# Interface changes in a nanobody against an Invasion associated locus B family protein

The target was the Invasion associated locus B family protein from Hyphomicrobiales, and the binder was a nanobody; residues are numbered sequentially along each chain.

Target sequence: MRTAPLHVLLFAASAAFATTAWAQQPKPATQPTKPAAAAPAKPAAAAPAAGSPMLLLESKDWKAITAAGQKGKICFALTEPQKMEPPTLNHGKVYFFLTTRPAESVRNEPMLQVGYTLKEGSKVVLDVDGRKFQMFTRGDSAWLDNNVEPAGLIDALKKGKKLTATGTSGRGNPTNYAFSIAGLSGALDAVAKECK

Starting nanobody sequence: EVQLVESGGGLVQPGGSLRLSCAASGFTSSSDIDSWVRQAPGKGLEWVSYIMVNFGFINYADSVKGRFTISRDNSKNTLYLQMNSLRAEDTASYYCARLTMSGSAHQVWGQGTLVTVSS

Binding was never measured: every structure, contact and effect described here was computed by a structure prediction model.

## 1. Positions 55, 59 and 107

Round 1 put threonine in place of Phe55, glutamate in place of Asn59 and methionine in place of Gln107. Predicted affinity decreased sharply, and the starting design stayed the incumbent. In that design, Phe55 lay against the target's Phe97, the Asn59 side chain hydrogen-bonded to the backbone of target Ala68 and Gly69, and Gln107 only grazed Pro53. With the changes, the model found no placement it could trust, so the new contacts cannot be read. The negative charge of glutamate, where a neutral amide had been, may have contributed, but the three changes were not separated.

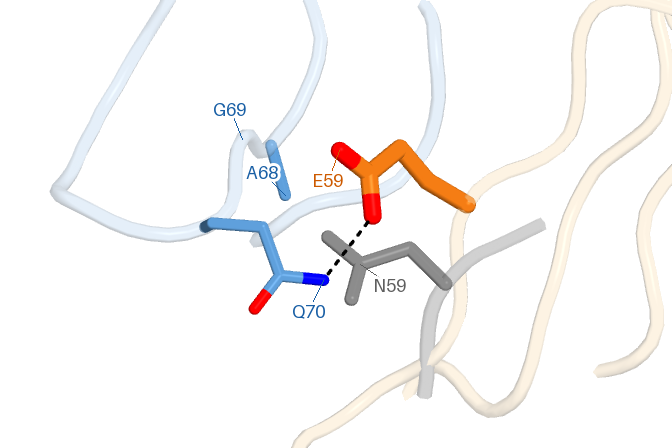
Close-up of glutamate in place of Asn59, with the old side chain in gray, the new one in orange and the target's Ala68, Gly69 and Gln70 in blue. In every panel, a dashed line is a polar contact in that particular model; some don't hold up in repeat predictions, and the text doesn't count them.

## 2. Positions 57, 102 and 103

The changes were tyrosine in place of Phe57, histidine in place of Ser102 and phenylalanine in place of Gly103. The variant ranked far lower in the prediction, leaving the incumbent unchanged. Tyr57 kept the contact with target Phe76 and added Ile74, and the binder's Met52 gained Phe97. The third loop lost more: the Ser102 side chain gave up its hydrogen bond to Lys93, with His102 only brushing Lys63 and Glu80, and the backbone of residue 103 lost its hydrogen bonds to Lys63 and Glu80. Phenylalanine was probably too bulky where glycine had sat close to the target.

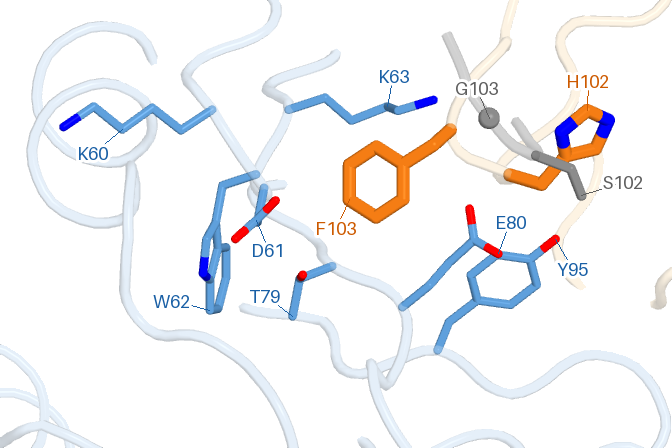
Close-up of phenylalanine in place of Gly103 and histidine in place of Ser102, with target residues including Lys63, Glu80 and Tyr95.

## 3. Position 54

A single change placed serine in place of Asn54. It was expected to make essentially no difference, and the incumbent was kept. The backbone of Asn54 had hydrogen-bonded to target Gln113; in the variant, the Ser54 side chain made a hydrogen bond to the same residue. The binder shifted a little, and Met52 reached Phe97. One small polar residue replacing another, with Gln113 still engaged, is a plausible reason for the level result.

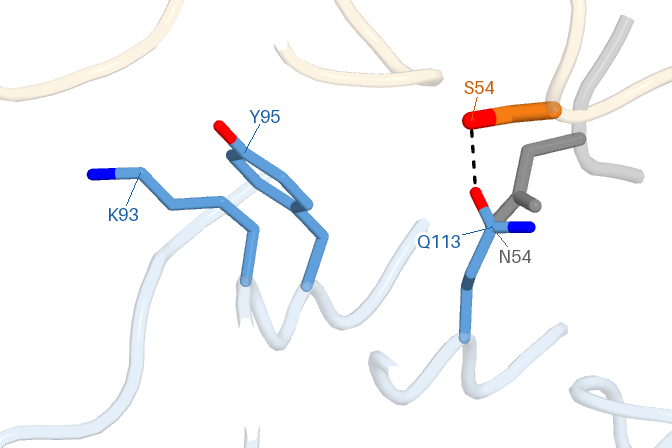
Close-up of serine in place of Asn54, with the target's Lys93, Tyr95 and Gln113.

## 4. Positions 30, 55, 57 and 101

This round combined isoleucine in place of Ser30, leucine in place of Phe55, isoleucine in place of Phe57 and leucine in place of Met101. The combination came out ahead in the prediction and became the incumbent, so all four changes were carried forward. Leu55 touched target Phe76, Phe97 and Met111, where Phe55 had touched only Phe97. Ile57 still met Phe76, and Leu101 kept both its backbone hydrogen bond to Lys63 and its contacts with Ile65, Leu78 and Tyr95. Residue 30 had no steady contact before or after. The wider hydrophobic contact at position 55 may have helped, though the four changes were never separated.

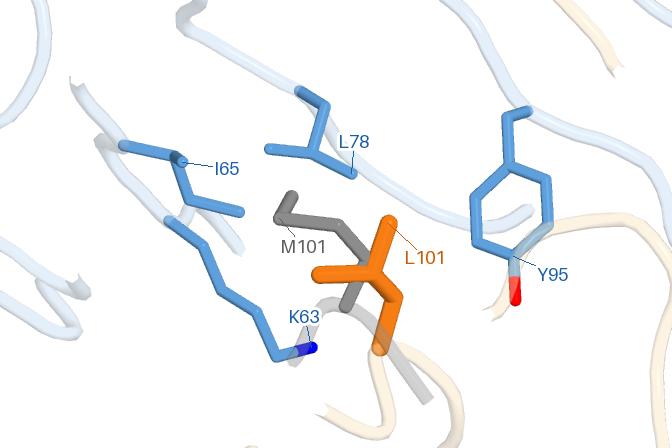
Close-up of leucine in place of Met101, with the target's Lys63, Ile65, Leu78 and Tyr95.

## 5. Positions 50, 55, 101 and 104

Here glutamine stood in place of Tyr50, phenylalanine in place of Leu55, proline in place of Leu101 and proline in place of Ser104. Together they were expected to hurt badly, and the incumbent remained. Gln50 kept its contact with target Pro53 and its side-chain hydrogen bond to the backbone of Ala68, but no longer lay against Ala67 and Ala68. Phe55 touched the same residues as Leu55. Pro101 retained the backbone hydrogen bond to Lys63 and the contact with Tyr95 while losing Ile65 and Leu78. Pro104, like Ser104, made only light contact. Two rigid prolines may have suited this loop poorly, but the losses cannot be divided among the changes.

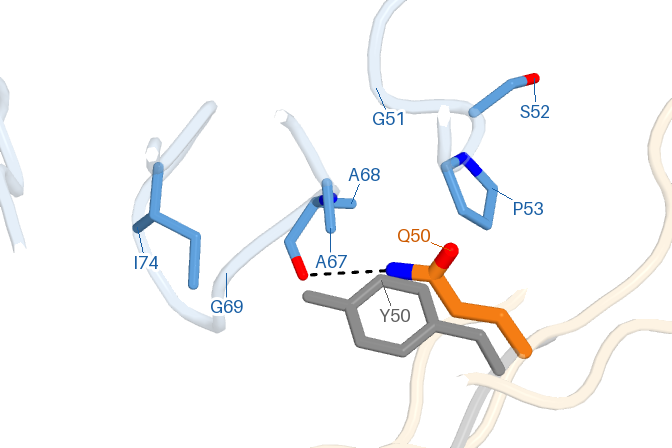
Close-up of glutamine in place of Tyr50, with target residues including Pro53, Ala67 and Ala68.

## 6. Position 54

Alanine in place of Asn54 was the only change. Predicted affinity held level, and the change was not adopted. Both residues rested against target Gln113. After a small shift of the binder, Met52 also met Phe97 and Ile57 met Ile74. The polar end of asparagine apparently contributed little here.

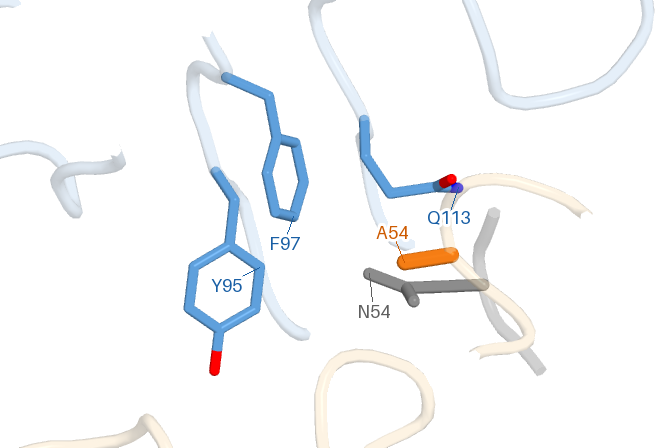
Close-up of alanine in place of Asn54, with the target's Tyr95, Phe97 and Gln113.

## 7. Position 105

Again there was one change, valine in place of Ala105. Predicted affinity increased greatly, and the variant became the incumbent. Ala105 had touched target Leu55 and Lys63; Val105 touched both and Glu58 as well, while the backbone hydrogen bond to Glu58 persisted. Elsewhere, Ile30 met Gln113 and the Tyr50 side chain bonded to the backbone of Gly51, whereas Leu45 lost Pro43 and Trp47 lost Gly51 and Ala68. Because the change stood alone, the predicted gain belongs to it, probably because the larger hydrophobic side chain covered more of the surface around Leu55.

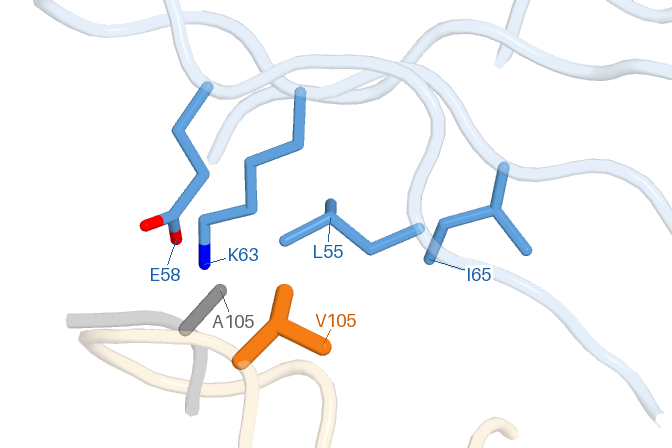
Close-up of valine in place of Ala105, with the target's Leu55, Glu58, Lys63 and Ile65.

## 8. Positions 33, 52, 58 and 102

Round 8 brought tyrosine in place of Ile33, tryptophan in place of Met52, leucine in place of Ile58 and tyrosine in place of Ser102. The variant fell far behind in the prediction, and the incumbent stood. Tyr33 still touched target Pro53, Trp52 still touched Phe76 and Phe97, and Leu58 gained a backbone hydrogen bond to Gln70. Ser102 had hydrogen-bonded to Glu80 and Lys93; Tyr102 instead lay along Glu80, Lys93, Val94 and Tyr95, and its side chain bonded to the backbone of Val94. These contacts do not explain the drop. The binder did take up a different placement, perhaps because three aromatic side chains needed more room.

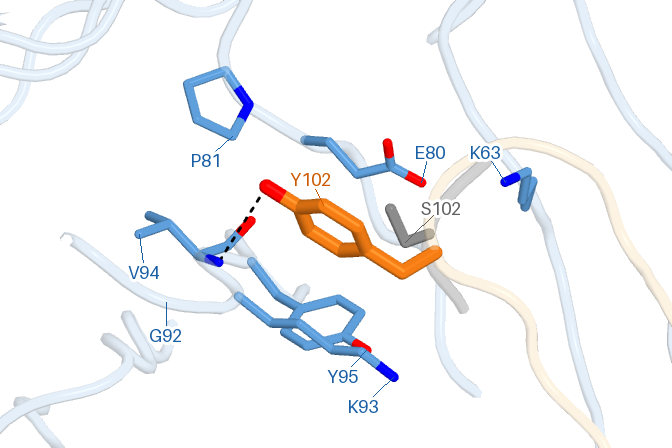
Close-up of tyrosine in place of Ser102, with target residues including Glu80, Lys93, Val94 and Tyr95.

## 9. Positions 27, 32, 52 and 55

The set was glutamate in place of Phe27, methionine in place of Asp32, valine in place of Met52 and tyrosine in place of Leu55. Predicted affinity decreased by a large margin, so none was carried forward. Phe27 had touched target Lys93 and Asp32 had grazed Tyr95; their replacements had no steady contact. Val52 lost Phe76 and Phe97, plausibly because valine is shorter than methionine. Tyr55 kept those two residues and added Met111, but the backbone hydrogen bond to Arg101 disappeared. Leu101 also lost Ile65. No single change can be blamed.

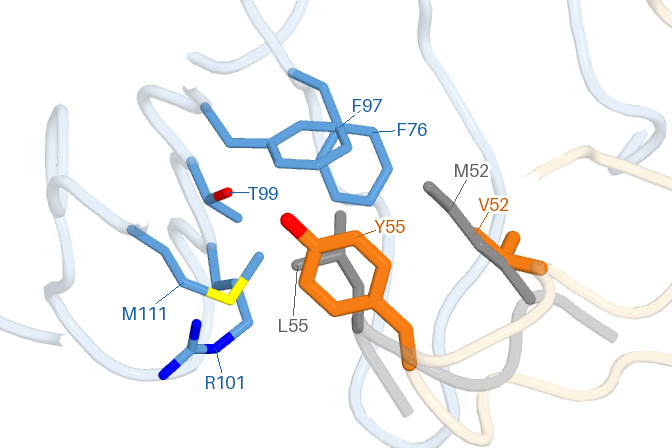
Close-up of tyrosine in place of Leu55 and valine in place of Met52, with target residues including Phe76, Phe97 and Met111.

## 10. Positions 30, 33, 57 and 101

Asparagine in place of Ile30, phenylalanine in place of Ile33, methionine in place of Ile57 and glutamine in place of Leu101 were tested together. The variant ranked much lower, and the incumbent was retained. Asn30 lost target Gln113, while Phe33 kept Pro53 and added Ile65. Met57 exchanged Ala67 and Ile74 for Phe76. Gln101 held the backbone hydrogen bond to Lys63 but lost Ile65, Leu78 and Tyr95. A polar side chain probably fitted that largely hydrophobic patch poorly, although the other changes may share the blame.

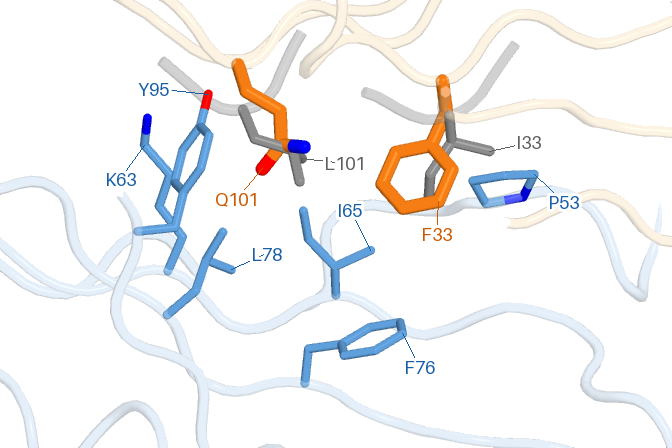
Close-up of glutamine in place of Leu101 and phenylalanine in place of Ile33, with target residues including Pro53, Ile65, Leu78 and Tyr95.

## 11. Positions 53, 54, 100 and 105

The changes were glutamine in place of Val53, alanine in place of Asn54, isoleucine in place of Thr100 and glycine in place of Val105. The variant came out behind in the prediction, and the incumbent did not move. Residues 53 and 100 had no steady contact before or after. Ala54 gave up the side-chain hydrogen bond to target Gln113, though the same change alone had been neutral in an earlier background. Gly105 lost Leu55, Glu58 and Lys63, along with its backbone hydrogen bond to Glu58. The missing side chain at 105 is the likeliest contributor, but the round did not isolate it.

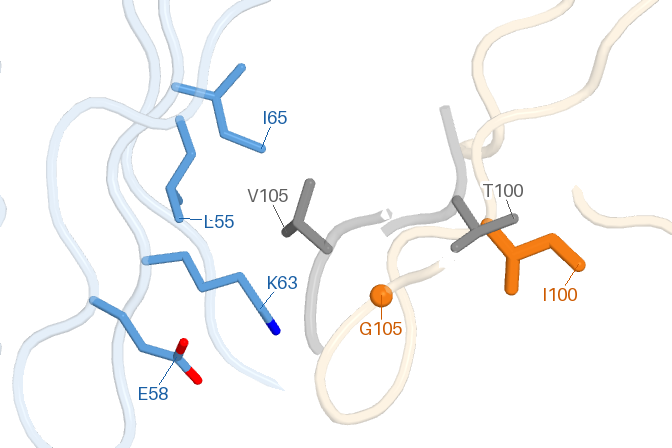
Close-up of glycine in place of Val105 and isoleucine in place of Thr100, with the target's Leu55, Glu58, Lys63 and Ile65.

## 12. Position 58

Histidine in place of Ile58 was tested alone. It ranked level with the incumbent, which was kept. Ile58 had only brushed target Ala68, Gly69 and Gln70; His58 lay against Gln70 and formed a backbone hydrogen bond to it. Nearby, Ile57 exchanged Ala67 for Phe76. The added contact with Gln70 evidently carried little weight in the prediction.

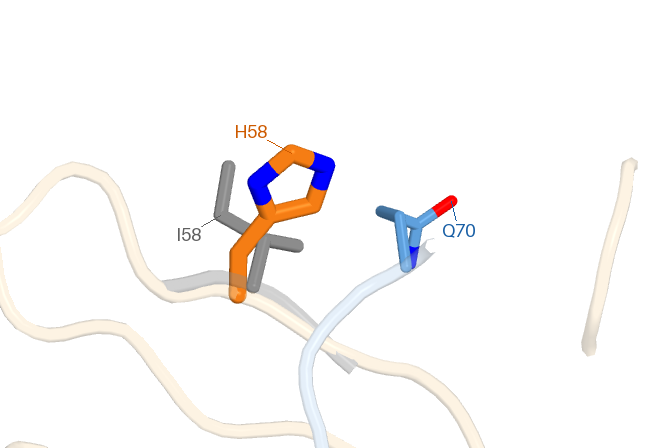
Close-up of histidine in place of Ile58, with the target's Gln70.

## 13. Positions 52, 54 and 58

This variant carried glutamine in place of Met52, serine in place of Asn54 and phenylalanine in place of Ile58. Predicted affinity increased, and the three changes entered the incumbent. Gln52 only grazed target Phe97, where Met52 had lain against Phe76 and Phe97, and Ser54 lost the hydrogen bond to Gln113. Phe58 rested on Gln70 and made a backbone hydrogen bond to it, while the Asn59 side chain gained hydrogen bonds to Gln70 and the backbone of Gly69. The new contacts around Gln70 may have helped, but the gain cannot be assigned to one change.

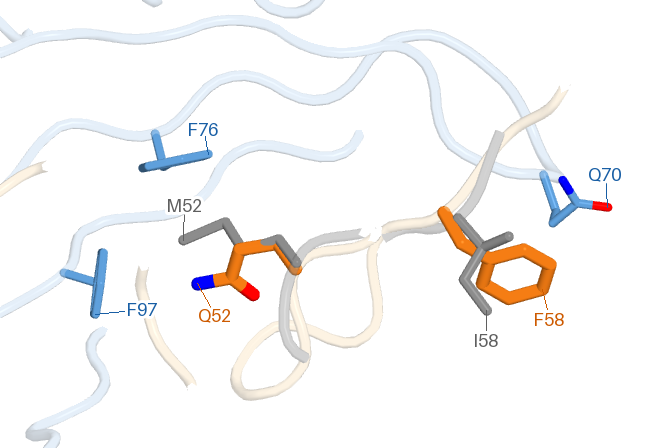
Close-up of phenylalanine in place of Ile58 and glutamine in place of Met52, with the target's Gln70, Phe76 and Phe97.

## 14. Position 104

The sole change was arginine in place of Ser104. The prediction showed no meaningful difference, and the incumbent was left as it was. Both side chains made only light contact with target Glu58. Despite the opposite charges, no salt bridge appeared, which may be why arginine brought no gain. Ser102 did pick up contact with Tyr95.

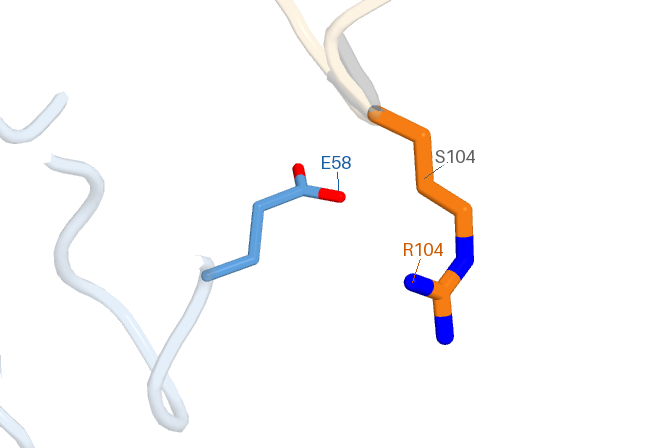
Close-up of arginine in place of Ser104, with the target's Glu58.

## 15. Positions 55, 57, 58 and 101

Tryptophan in place of Leu55, leucine in place of Ile57, tyrosine in place of Phe58 and glutamate in place of Leu101 formed the next set. It was expected to hurt severely, and the incumbent held. Before the changes, Leu55 touched target Phe76, Phe97 and Met111, Ile57 touched Ile74 and Phe76, Phe58 touched Gln70, and Leu101 touched Ile65, Leu78, Tyr95 and Phe97. Afterward, the model gave no reliable placement from which to read contacts. A charged glutamate among those hydrophobic residues is one plausible cause among four changes.

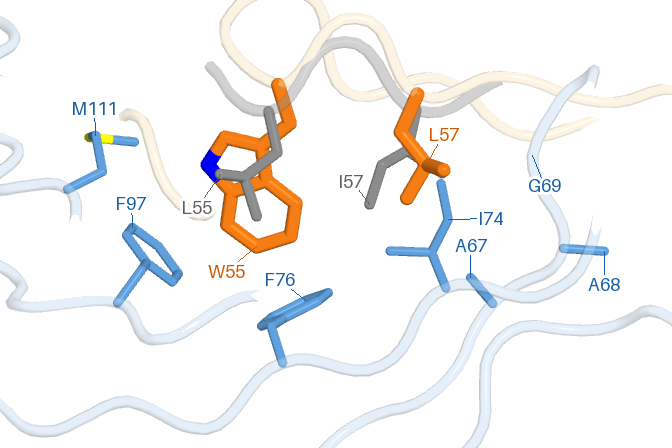
Close-up of tryptophan in place of Leu55 and leucine in place of Ile57, laid onto the earlier design's pose, with target residues including Ile74, Phe76, Phe97 and Met111.

## 16. Positions 50, 55 and 102

Lysine in place of Tyr50, tyrosine in place of Leu55 and threonine in place of Ser102 made up this round. Predicted affinity dropped steeply, and the incumbent stayed in place. Lys50 kept target Pro53, Ala67 and a side-chain hydrogen bond to the backbone of Ala68, but lost Ser52 and the backbone of Gly51. Tyr55 gained a hydrogen bond to Thr99 while losing Phe97 and the backbone bond to Arg101. Thr102 bonded to Tyr95 and lost Lys93. A new salt bridge between the binder's Asp32 and Lys93 did not offset the drop. Replacing aromatic Tyr50 with a charged chain may have cost contact, but the effects remain entangled.

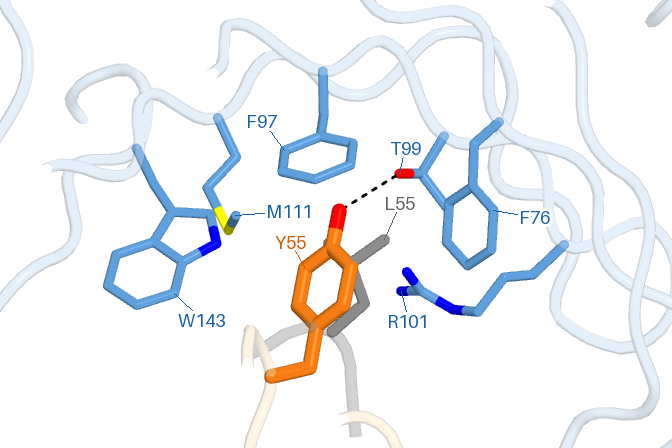
Close-up of tyrosine in place of Leu55, with target residues including Phe76, Phe97, Thr99 and Met111.

## 17. Positions 31, 32 and 105

The changes were asparagine in place of Ser31, glutamate in place of Asp32 and leucine in place of Val105. The variant ranked far below the incumbent, which was unchanged. Asn31 left target Tyr95 and hydrogen-bonded to Gln113, and Glu32 formed a hydrogen bond to Tyr95. Leu105 kept Leu55 and Lys63 and added Ile65, but lost Glu58, including the backbone hydrogen bond. Leu101 also lost Ile65. The longer leucine may have disturbed the close fit at 105, though the other two changes could have contributed.

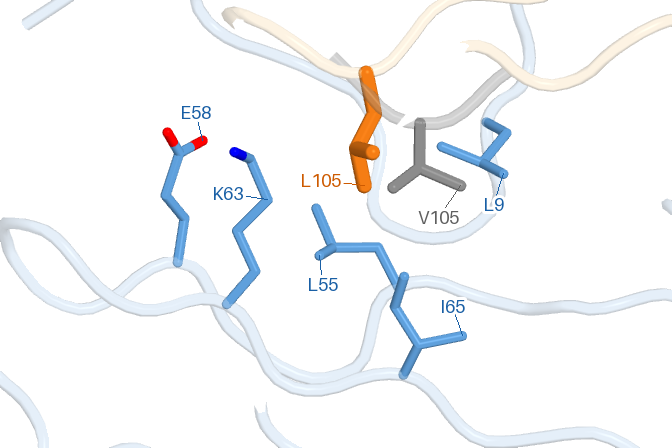
Close-up of leucine in place of Val105, with target residues including Leu55, Glu58, Lys63 and Ile65.

## 18. Positions 52, 53, 54 and 58

Round 18 used methionine in place of Gln52, glutamate in place of Val53, alanine in place of Ser54 and isoleucine in place of Phe58. Predicted affinity was about the same, and the incumbent was retained. Met52 regained target Phe76 and Phe97, while residue 53 still had no steady contact and Ala54 made only light ones. Ile58 lost its firm hold on Gln70, and the Asn59 side chain lost its hydrogen bonds to Gln70 and the backbone of Ala68 and Gly69. Hydrophobic contact regained at 52 may have balanced those losses.

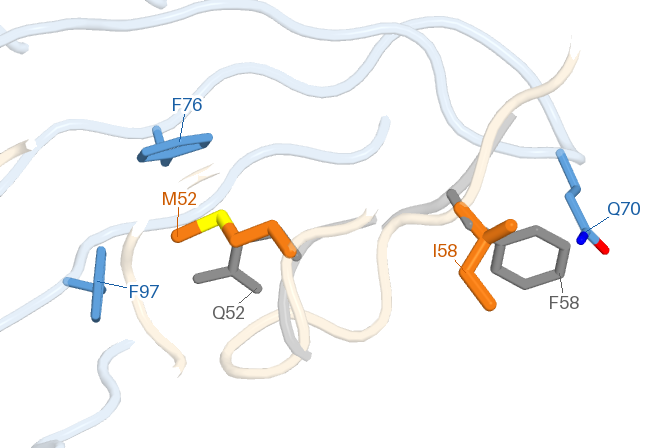
Close-up of isoleucine in place of Phe58 and methionine in place of Gln52, with the target's Gln70, Phe76 and Phe97.

## Best design

The best design overall was the incumbent established in round 13, with predicted affinity far above that of the start. It carried isoleucine at 30, glutamine at 52, serine at 54, leucine at 55, isoleucine at 57, phenylalanine at 58, leucine at 101 and valine at 105.

Final nanobody sequence: EVQLVESGGGLVQPGGSLRLSCAASGFTSISDIDSWVRQAPGKGLEWVSYIQVSLGIFNYADSVKGRFTISRDNSKNTLYLQMNSLRAEDTASYYCARLTLSGSVHQVWGQGTLVTVSS

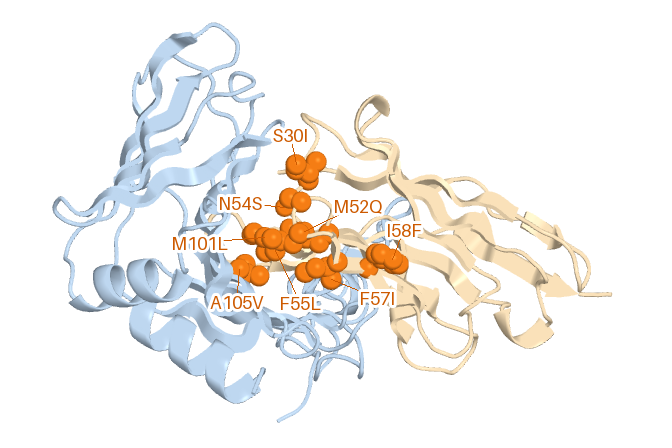
The whole final complex, with the target in pale blue, the binder in pale orange and the side chains that differ from the start as orange spheres.

## What this target wants from a binder

The predictions most clearly favor a compact, branched hydrophobic side chain at position 105, against target Leu55, Glu58 and Lys63. Valine beat alanine in a direct comparison; glycine and leucine appeared only in lower-ranked combinations.

They also favor leucine at 101, facing Ile65, Leu78 and Tyr95, and at 55, facing Phe76, Phe97 and Met111. Proline, glutamine and glutamate at 101, and phenylalanine, tyrosine and tryptophan at 55, all arrived in combinations that lost ground, so avoiding them is sensible but not proven necessary. Isoleucine at 57 belongs to the same hydrophobic surface, with the same caution.

Tyr50 and Asn59 are worth keeping for their side-chain hydrogen bonds to the target's backbone around Gly51, Ala68 and Gly69. A small Ser102 near Lys93 and an uncrowded Gly103 also look prudent, since every replacement tried there came in a losing combination.

Positions 54, 58 and 104 appear tolerant: single changes there were neutral. Position 52 accepted methionine or glutamine within combinations. The predictions therefore favor protecting the hydrophobic core at 55, 57, 101 and 105, and avoiding charge or excess bulk there, before refining the edges.